Mutating a minibinder against a Patescibacteria ribonucleotide reductase

The target is a ribonucleoside-diphosphate reductase from the Patescibacteria group, or possibly one domain of it. Enzymes of this family make the building blocks of DNA. The site is mainly a face of beta strands, bordered by a loop and a helix.

Target sequence: MQNPIELTRRRLPDERKGFIHRFQIEGGHKGYITVGIYEDGTPGELFIVMSKGGSTLSGLMDTIAVSVSMLLQHGVPLKLLVKKFANTRFEPFGQTSNLCIPEATSISDYIFRWLGMKFLSLEELTEIGVLTKCHQCEKVIVGENTSYTCIACLSH

Starting binder, 78 residues: MKYRVKVEVVPEDAEADGNSIIYPLPGTIPQEGSNVKSFVFDDINVDSDEELKELIDAIHETYSKMGAKSIRITLTKL

Backbone model:
């Protein structure tokens, strides 16, 4: 016997702290991620602003940001979102300006990997299998392949 | 250059103080249920004046999406 699940929205406080992160993906695609956090430090809202791109890309990123914000505010765990949406593949993709995420398969892949690195523990990242830790320098290796070679270690 | 950035939703006739800039936003019908009043971002690293302008533009666009009519941006160099 199933009863309907009641969802309760947890709104962020009117005065909040957050993070703003600049990123760039191959092809000159620049943007900013803004994250608002609850008082306990967990993320509850997301904004994505692309610099000059087509209105379609900007509109899709707005839709993703609003959707993620609603999911987080209704209690969907961030690790589930990272597991589901990292490794998505669509243009634009390629090399990024972030040494900890040197390549992304889409803007979505980048965003969810960045959120994972920012807010999930190393244990959580290992559990979901999206990010791996370099066995030499213990930095998180970003990617979907089975290689454990750390790009930071190779650059030395 | 490191900054603490505070963004406050303010009335259109608010006065800037010595460390802040008032930005009017595009005229929109206020969105029902918007409660954000301020956002504080600690430890923002900006490498150039061009990047600082890009950051301010991104903040401006973000708050325009919330339907705010005016914001005060305060930069505190760390």

All structures and outcomes here were computed, and none was measured. Each trial made one binder mutation in the reference, meaning the best design up to that point.

Trial 1 was E61->K, at a position in the binder's helix that lay against target V49. Predicted binding was unchanged. Lysine kept that contact, so the charge here seemed to matter little.

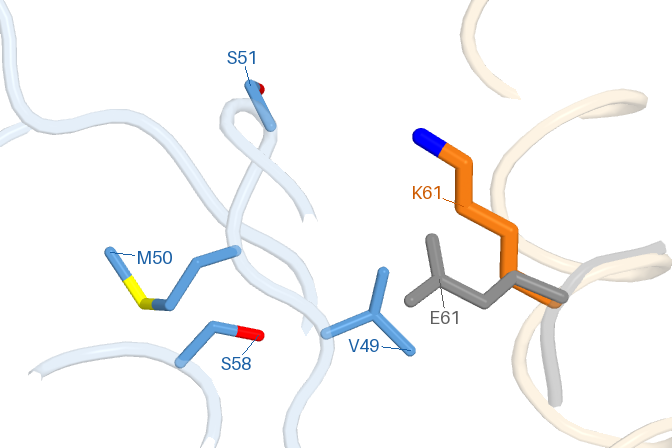
E61->K near target V49 and M50, with the old side chain gray, the new one orange and target residues blue. In every panel, a dashed line is a polar contact in that particular model; the description keeps to bonds found in a majority of the models.

Trial 2, S38->N, changed a strand residue whose backbone hydrogen bonded to the backbones of target D14 and R16. The modelled interface deteriorated. Both bonds survived and asparagine added a contact with target E15, so the contacts do not explain the loss. Asparagine's low preference for strands may have contributed.

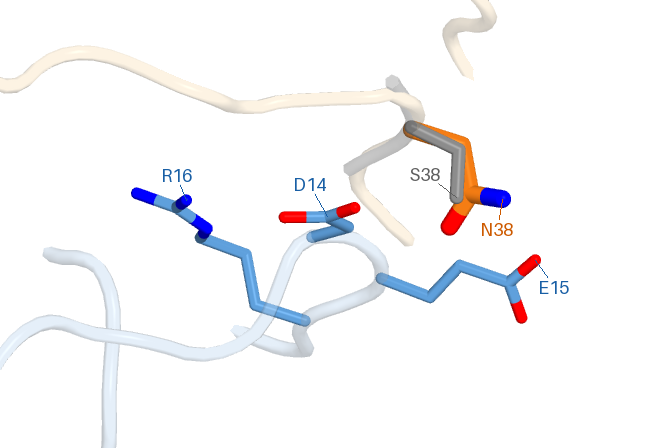
S38->N with target D14, E15 and R16.

Trial 3 tested V36->Q in a binder loop, where valine rested against target R16. By the model, this design was far less likely to bind. Glutamine lost R16 and only grazed target D14. A compact hydrophobic group probably suits the nonpolar stem of that arginine better than a long polar one.

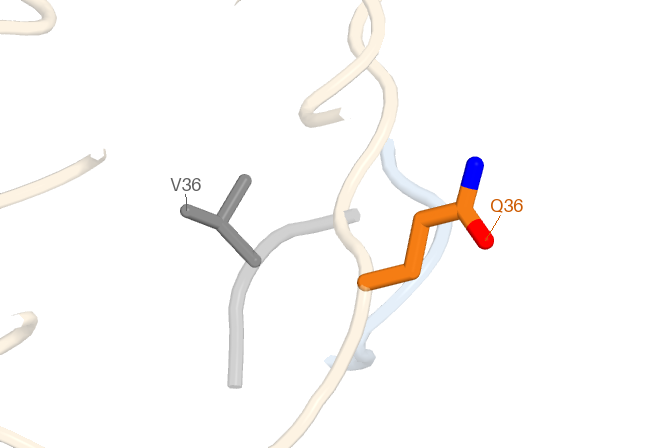
V36->Q, with the old binder laid onto the new pose and no target residue near enough to draw.

In trial 4, E54->P replaced a helix glutamate that formed salt bridges with target R22 and K30 and touched target Y32. The mutation was predicted to be deleterious. Both bridges vanished, Y32 was hardly reached, and binder E51 lost its contact with R22. Proline removes the charge and tends to distort helices, and either effect could be responsible.

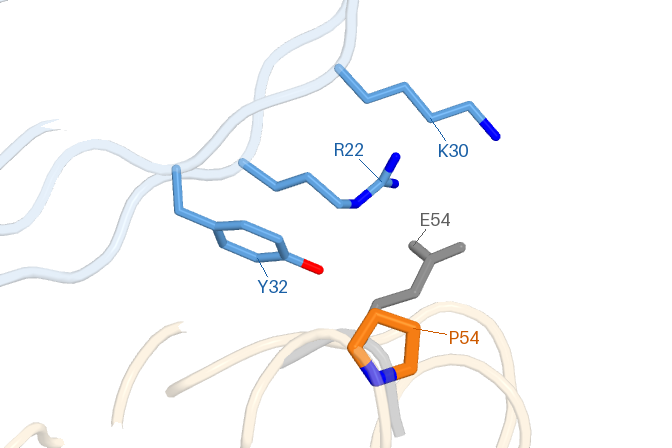
E54->P with target R22, K30 and Y32.

Trial 5 was F41->I, in the binder strand, where the ring covered target G18, F19, I20 and T34. Predicted binding was reduced. Isoleucine held only F19 and I20, although binder F39 picked up T34 and binder A58 reached target V49. The smaller side chain may have filled the patch less well in this design.

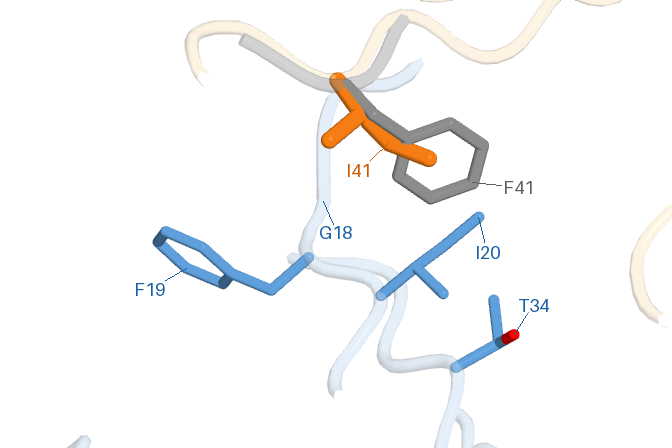
F41->I with target G18, F19, I20 and T34.

Trial 6, K37->N, altered a loop lysine that met target D14 through a backbone hydrogen bond, packing and a salt bridge. The model rated the variant less likely to bind. Asparagine kept everything but the salt bridge, which suggests that the positive charge was useful.

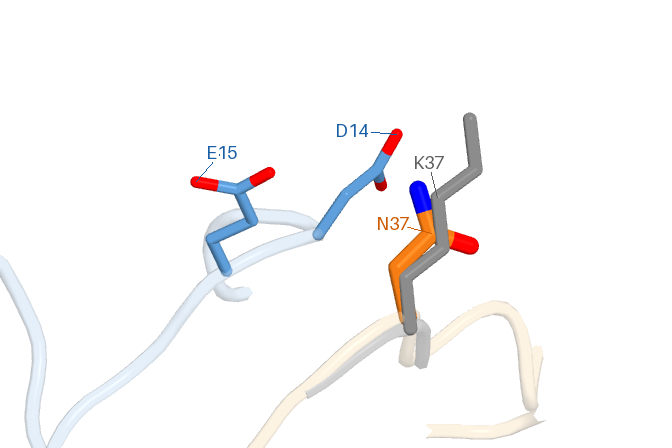
K37->N with target D14 and E15.

Trial 7 made F39->M at a strand position lying across target R16, K17, G18, V35 and G36. The modelled interface improved, and this design became the reference. Methionine kept all those contacts except V35, and binder D42 gained a salt bridge with target K17. A flexible chain may settle against this glycine-rich surface more easily than a rigid ring.

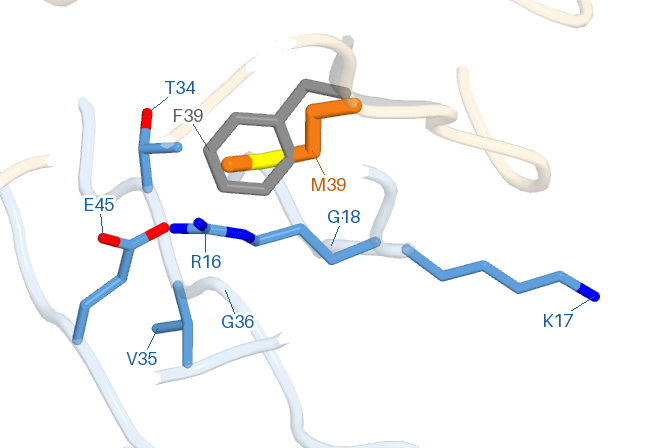
F39->M with target R16, K17, G18, T34, V35 and G36.

Next door, trial 8 tried V40->N, where the binder backbone paired with target R16 and G18. This was predicted to be neutral. The pairing persisted, consistent with a position that contributes mainly through its backbone.

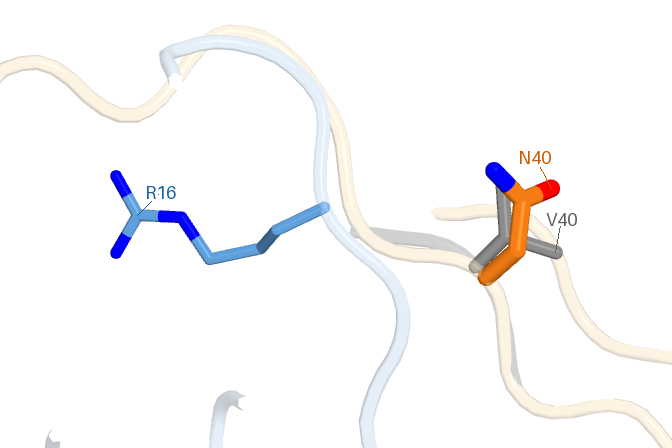
V40->N beside target R16.

Trial 9 returned to the glutamate against target V49 with E61->L. Predicted binding stayed about level. Leucine touched V49, as did binder K65, while binder G33 lost a backbone hydrogen bond to target R11. Extra hydrophobicity here apparently offered no net gain.

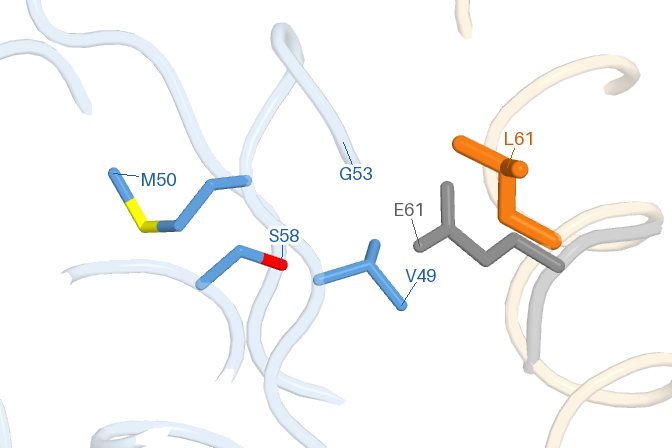
E61->L with target V49, M50, G53 and S58.

Trial 10, V36->R, again replaced the valine that sat on target R16. The modelled interface deteriorated. Like glutamine, arginine left R16 and just brushed target D14. Binder N35 also lost hydrogen bonds to target L12 and D14, and binder G33 lost its bond to target R11. Both results suggest that valine helps seat this loop.

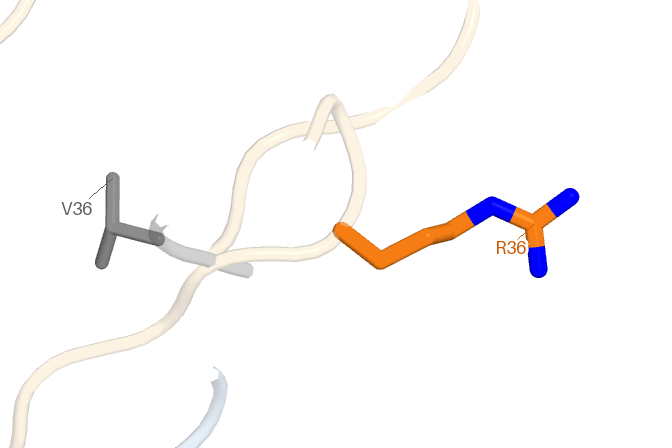
V36->R, with the old binder overlaid on the new pose and no target residue close enough to show.

Trial 11 was G33->D, at the loop glycine whose backbone bonded to target R11. The design was more likely to bind, by the model, and became the reference, now carrying M39 and D33. Aspartate made only marginal contact with R11, so direct contacts do not account for the gain. A negative charge near target R9 and R11 may have helped at longer range.

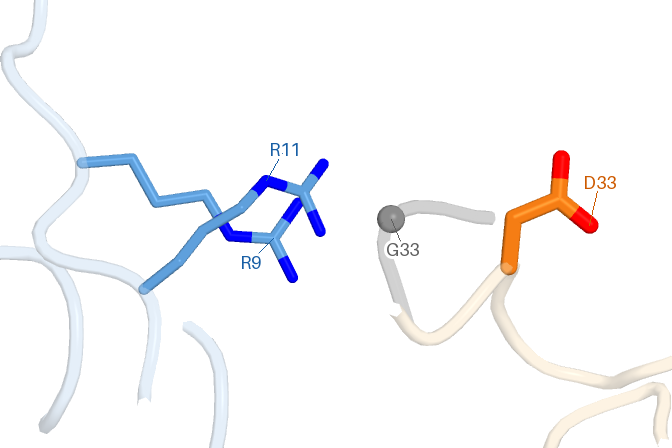
G33->D with target R9 and R11.

In trial 12, T62->A shortened a binder helix residue that touched target T34 and F47. Predicted binding was sharply reduced. Alanine kept F47 but lost T34, and new contacts from binder A58 to target V49 and binder I59 to target I20 did not compensate. Threonine probably fills a space between the helix and the target sheet that alanine cannot.

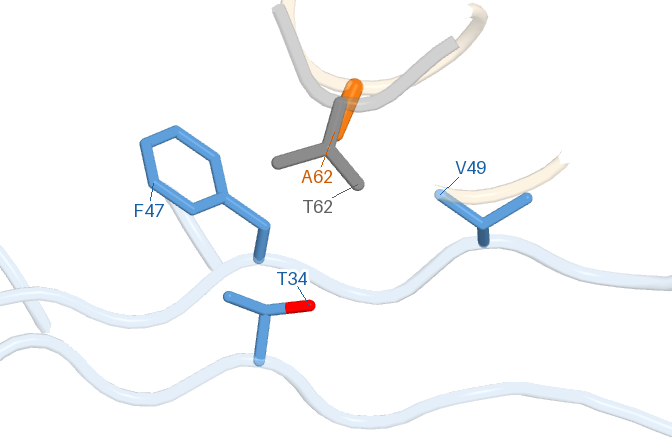
T62->A with target T34, F47 and V49.

Trial 13 put E61->D at the position contacting target V49. The model found it about as likely to bind as the reference. Aspartate still reached V49, reinforcing the impression of a tolerant position.

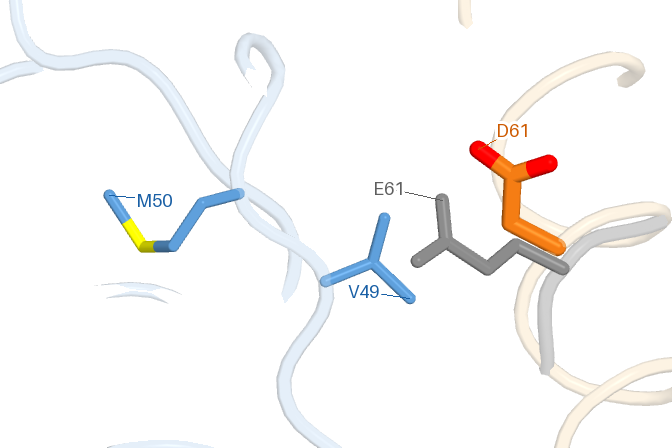
E61->D with target V49 and M50.

Trial 14, M66->V, changed another helix residue lying on target F47. The prediction was neutral. Valine retained F47, and binder D42 packed against target K17. A smaller hydrophobic side chain appeared sufficient.

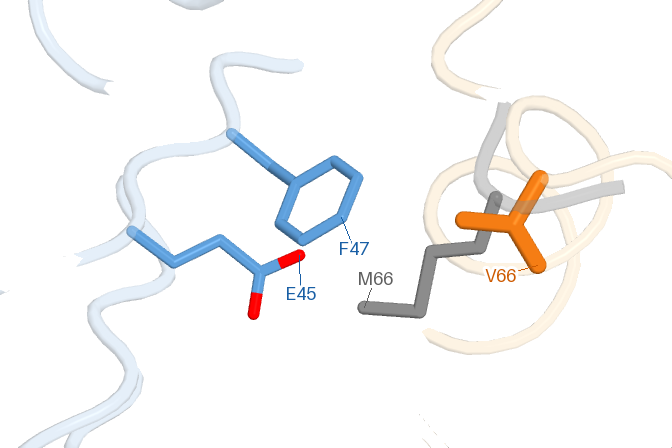
M66->V with target E45 and F47.

Trial 15 repeated F41->I in the newer reference, where the ring still covered target G18, F19, I20 and T34. Predicted binding was essentially unchanged. Isoleucine lost only T34, which binder M39 took up, and binder I59 gained target I20. The contrast with trial 5 suggests a dependence on the surrounding sequence, though M39 and D33 had both arrived since, so neither can be singled out.

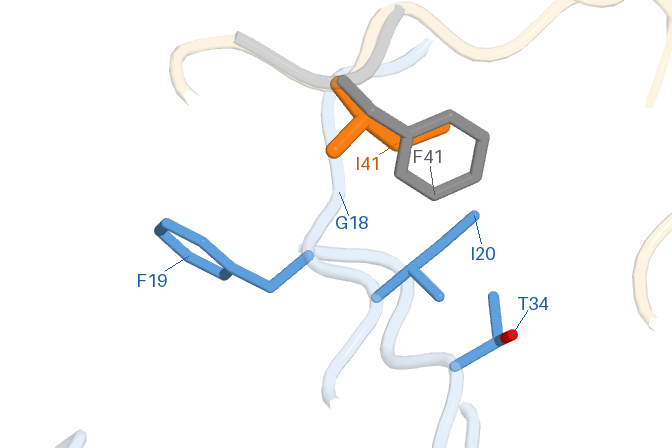
F41->I in the M39 and D33 background, with target G18, F19, I20 and T34.

Trial 16 was the reversion M39->F, replacing the methionine on target R16, K17, G18 and G36. It was predicted to be deleterious. The pose shifted, and phenylalanine touched only R16. Binder N35 lost its hydrogen bonds to target L12, D14 and R16, and binder K37 came close to the like charge of R16. This agreed with trial 7 in suggesting that the ring fits less comfortably.

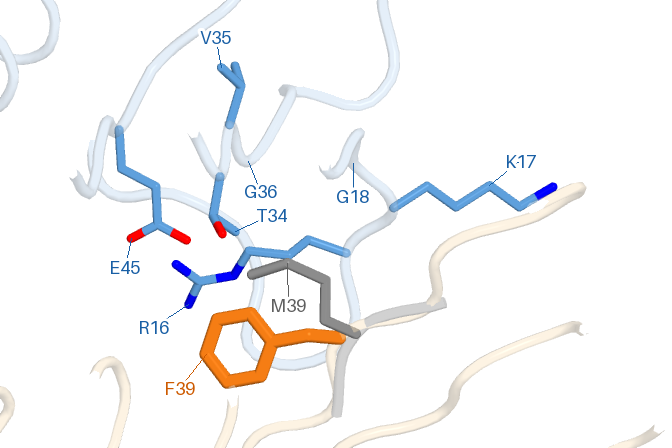
M39->F with target R16, K17, G18, T34, V35 and G36.

Trial 17 tried F41->V on the ring spanning target G18, F19, I20 and T34. The modelled interface held steady. Valine kept F19 and I20, while binder M39, A58 and I59 gained target T34, V49 and I20, respectively. Neighbors may have made up for the missing bulk, although similar contacts had not been enough in trial 5.

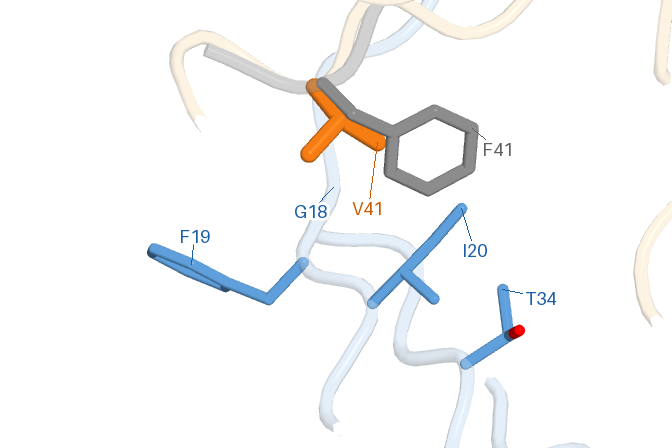
F41->V with target G18, F19, I20 and T34.

The best design overall was the one from trial 11, carrying F39->M and G33->D. Its predicted binding was improved over the start, and the model was confident in its interface.

Final binder: MKYRVKVEVVPEDAEADGNSIIYPLPGTIPQEDSNVKSMVFDDINVDSDEELKELIDAIHETYSKMGAKSIRITLTKL

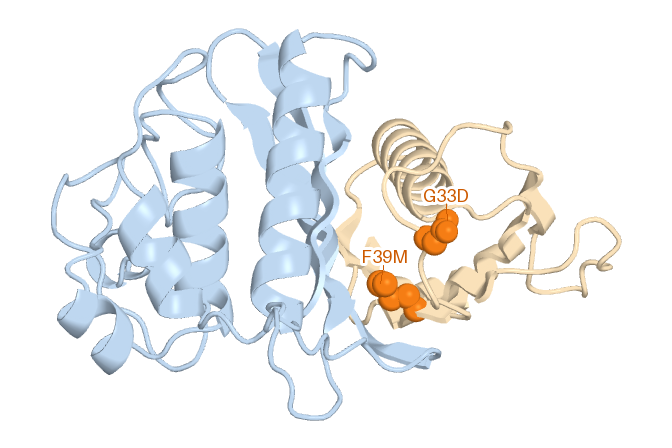
The final complex, with the target pale blue, the binder pale orange and side chains that differ from the start as orange spheres.

For this target, the predictions favor a binder strand at positions 37 to 40 that pairs with the backbone of target D14, R16 and G18, plus a helix lying across target I20, Y32, T34 and F47. The costliest modelled losses came at binder V36 and T62, so the model favors compact valine against target R16 and threonine against target T34 and F47. It also prefers flexible methionine at binder 39, serine at 38, lysine at 37 facing target D14, aspartate at 33 near target R11, and glutamate at 54 between target R22 and K30.

Binder 61 tolerated acidic, basic and hydrophobic residues, 40 accepted asparagine, and 66 accepted valine. Smaller hydrophobic residues at 41 were tolerated only in the later background, leaving phenylalanine the safer choice. The predictions argue against long polar side chains at 36, alanine at 62, phenylalanine at 39, asparagine at 37 or 38, and proline at 54.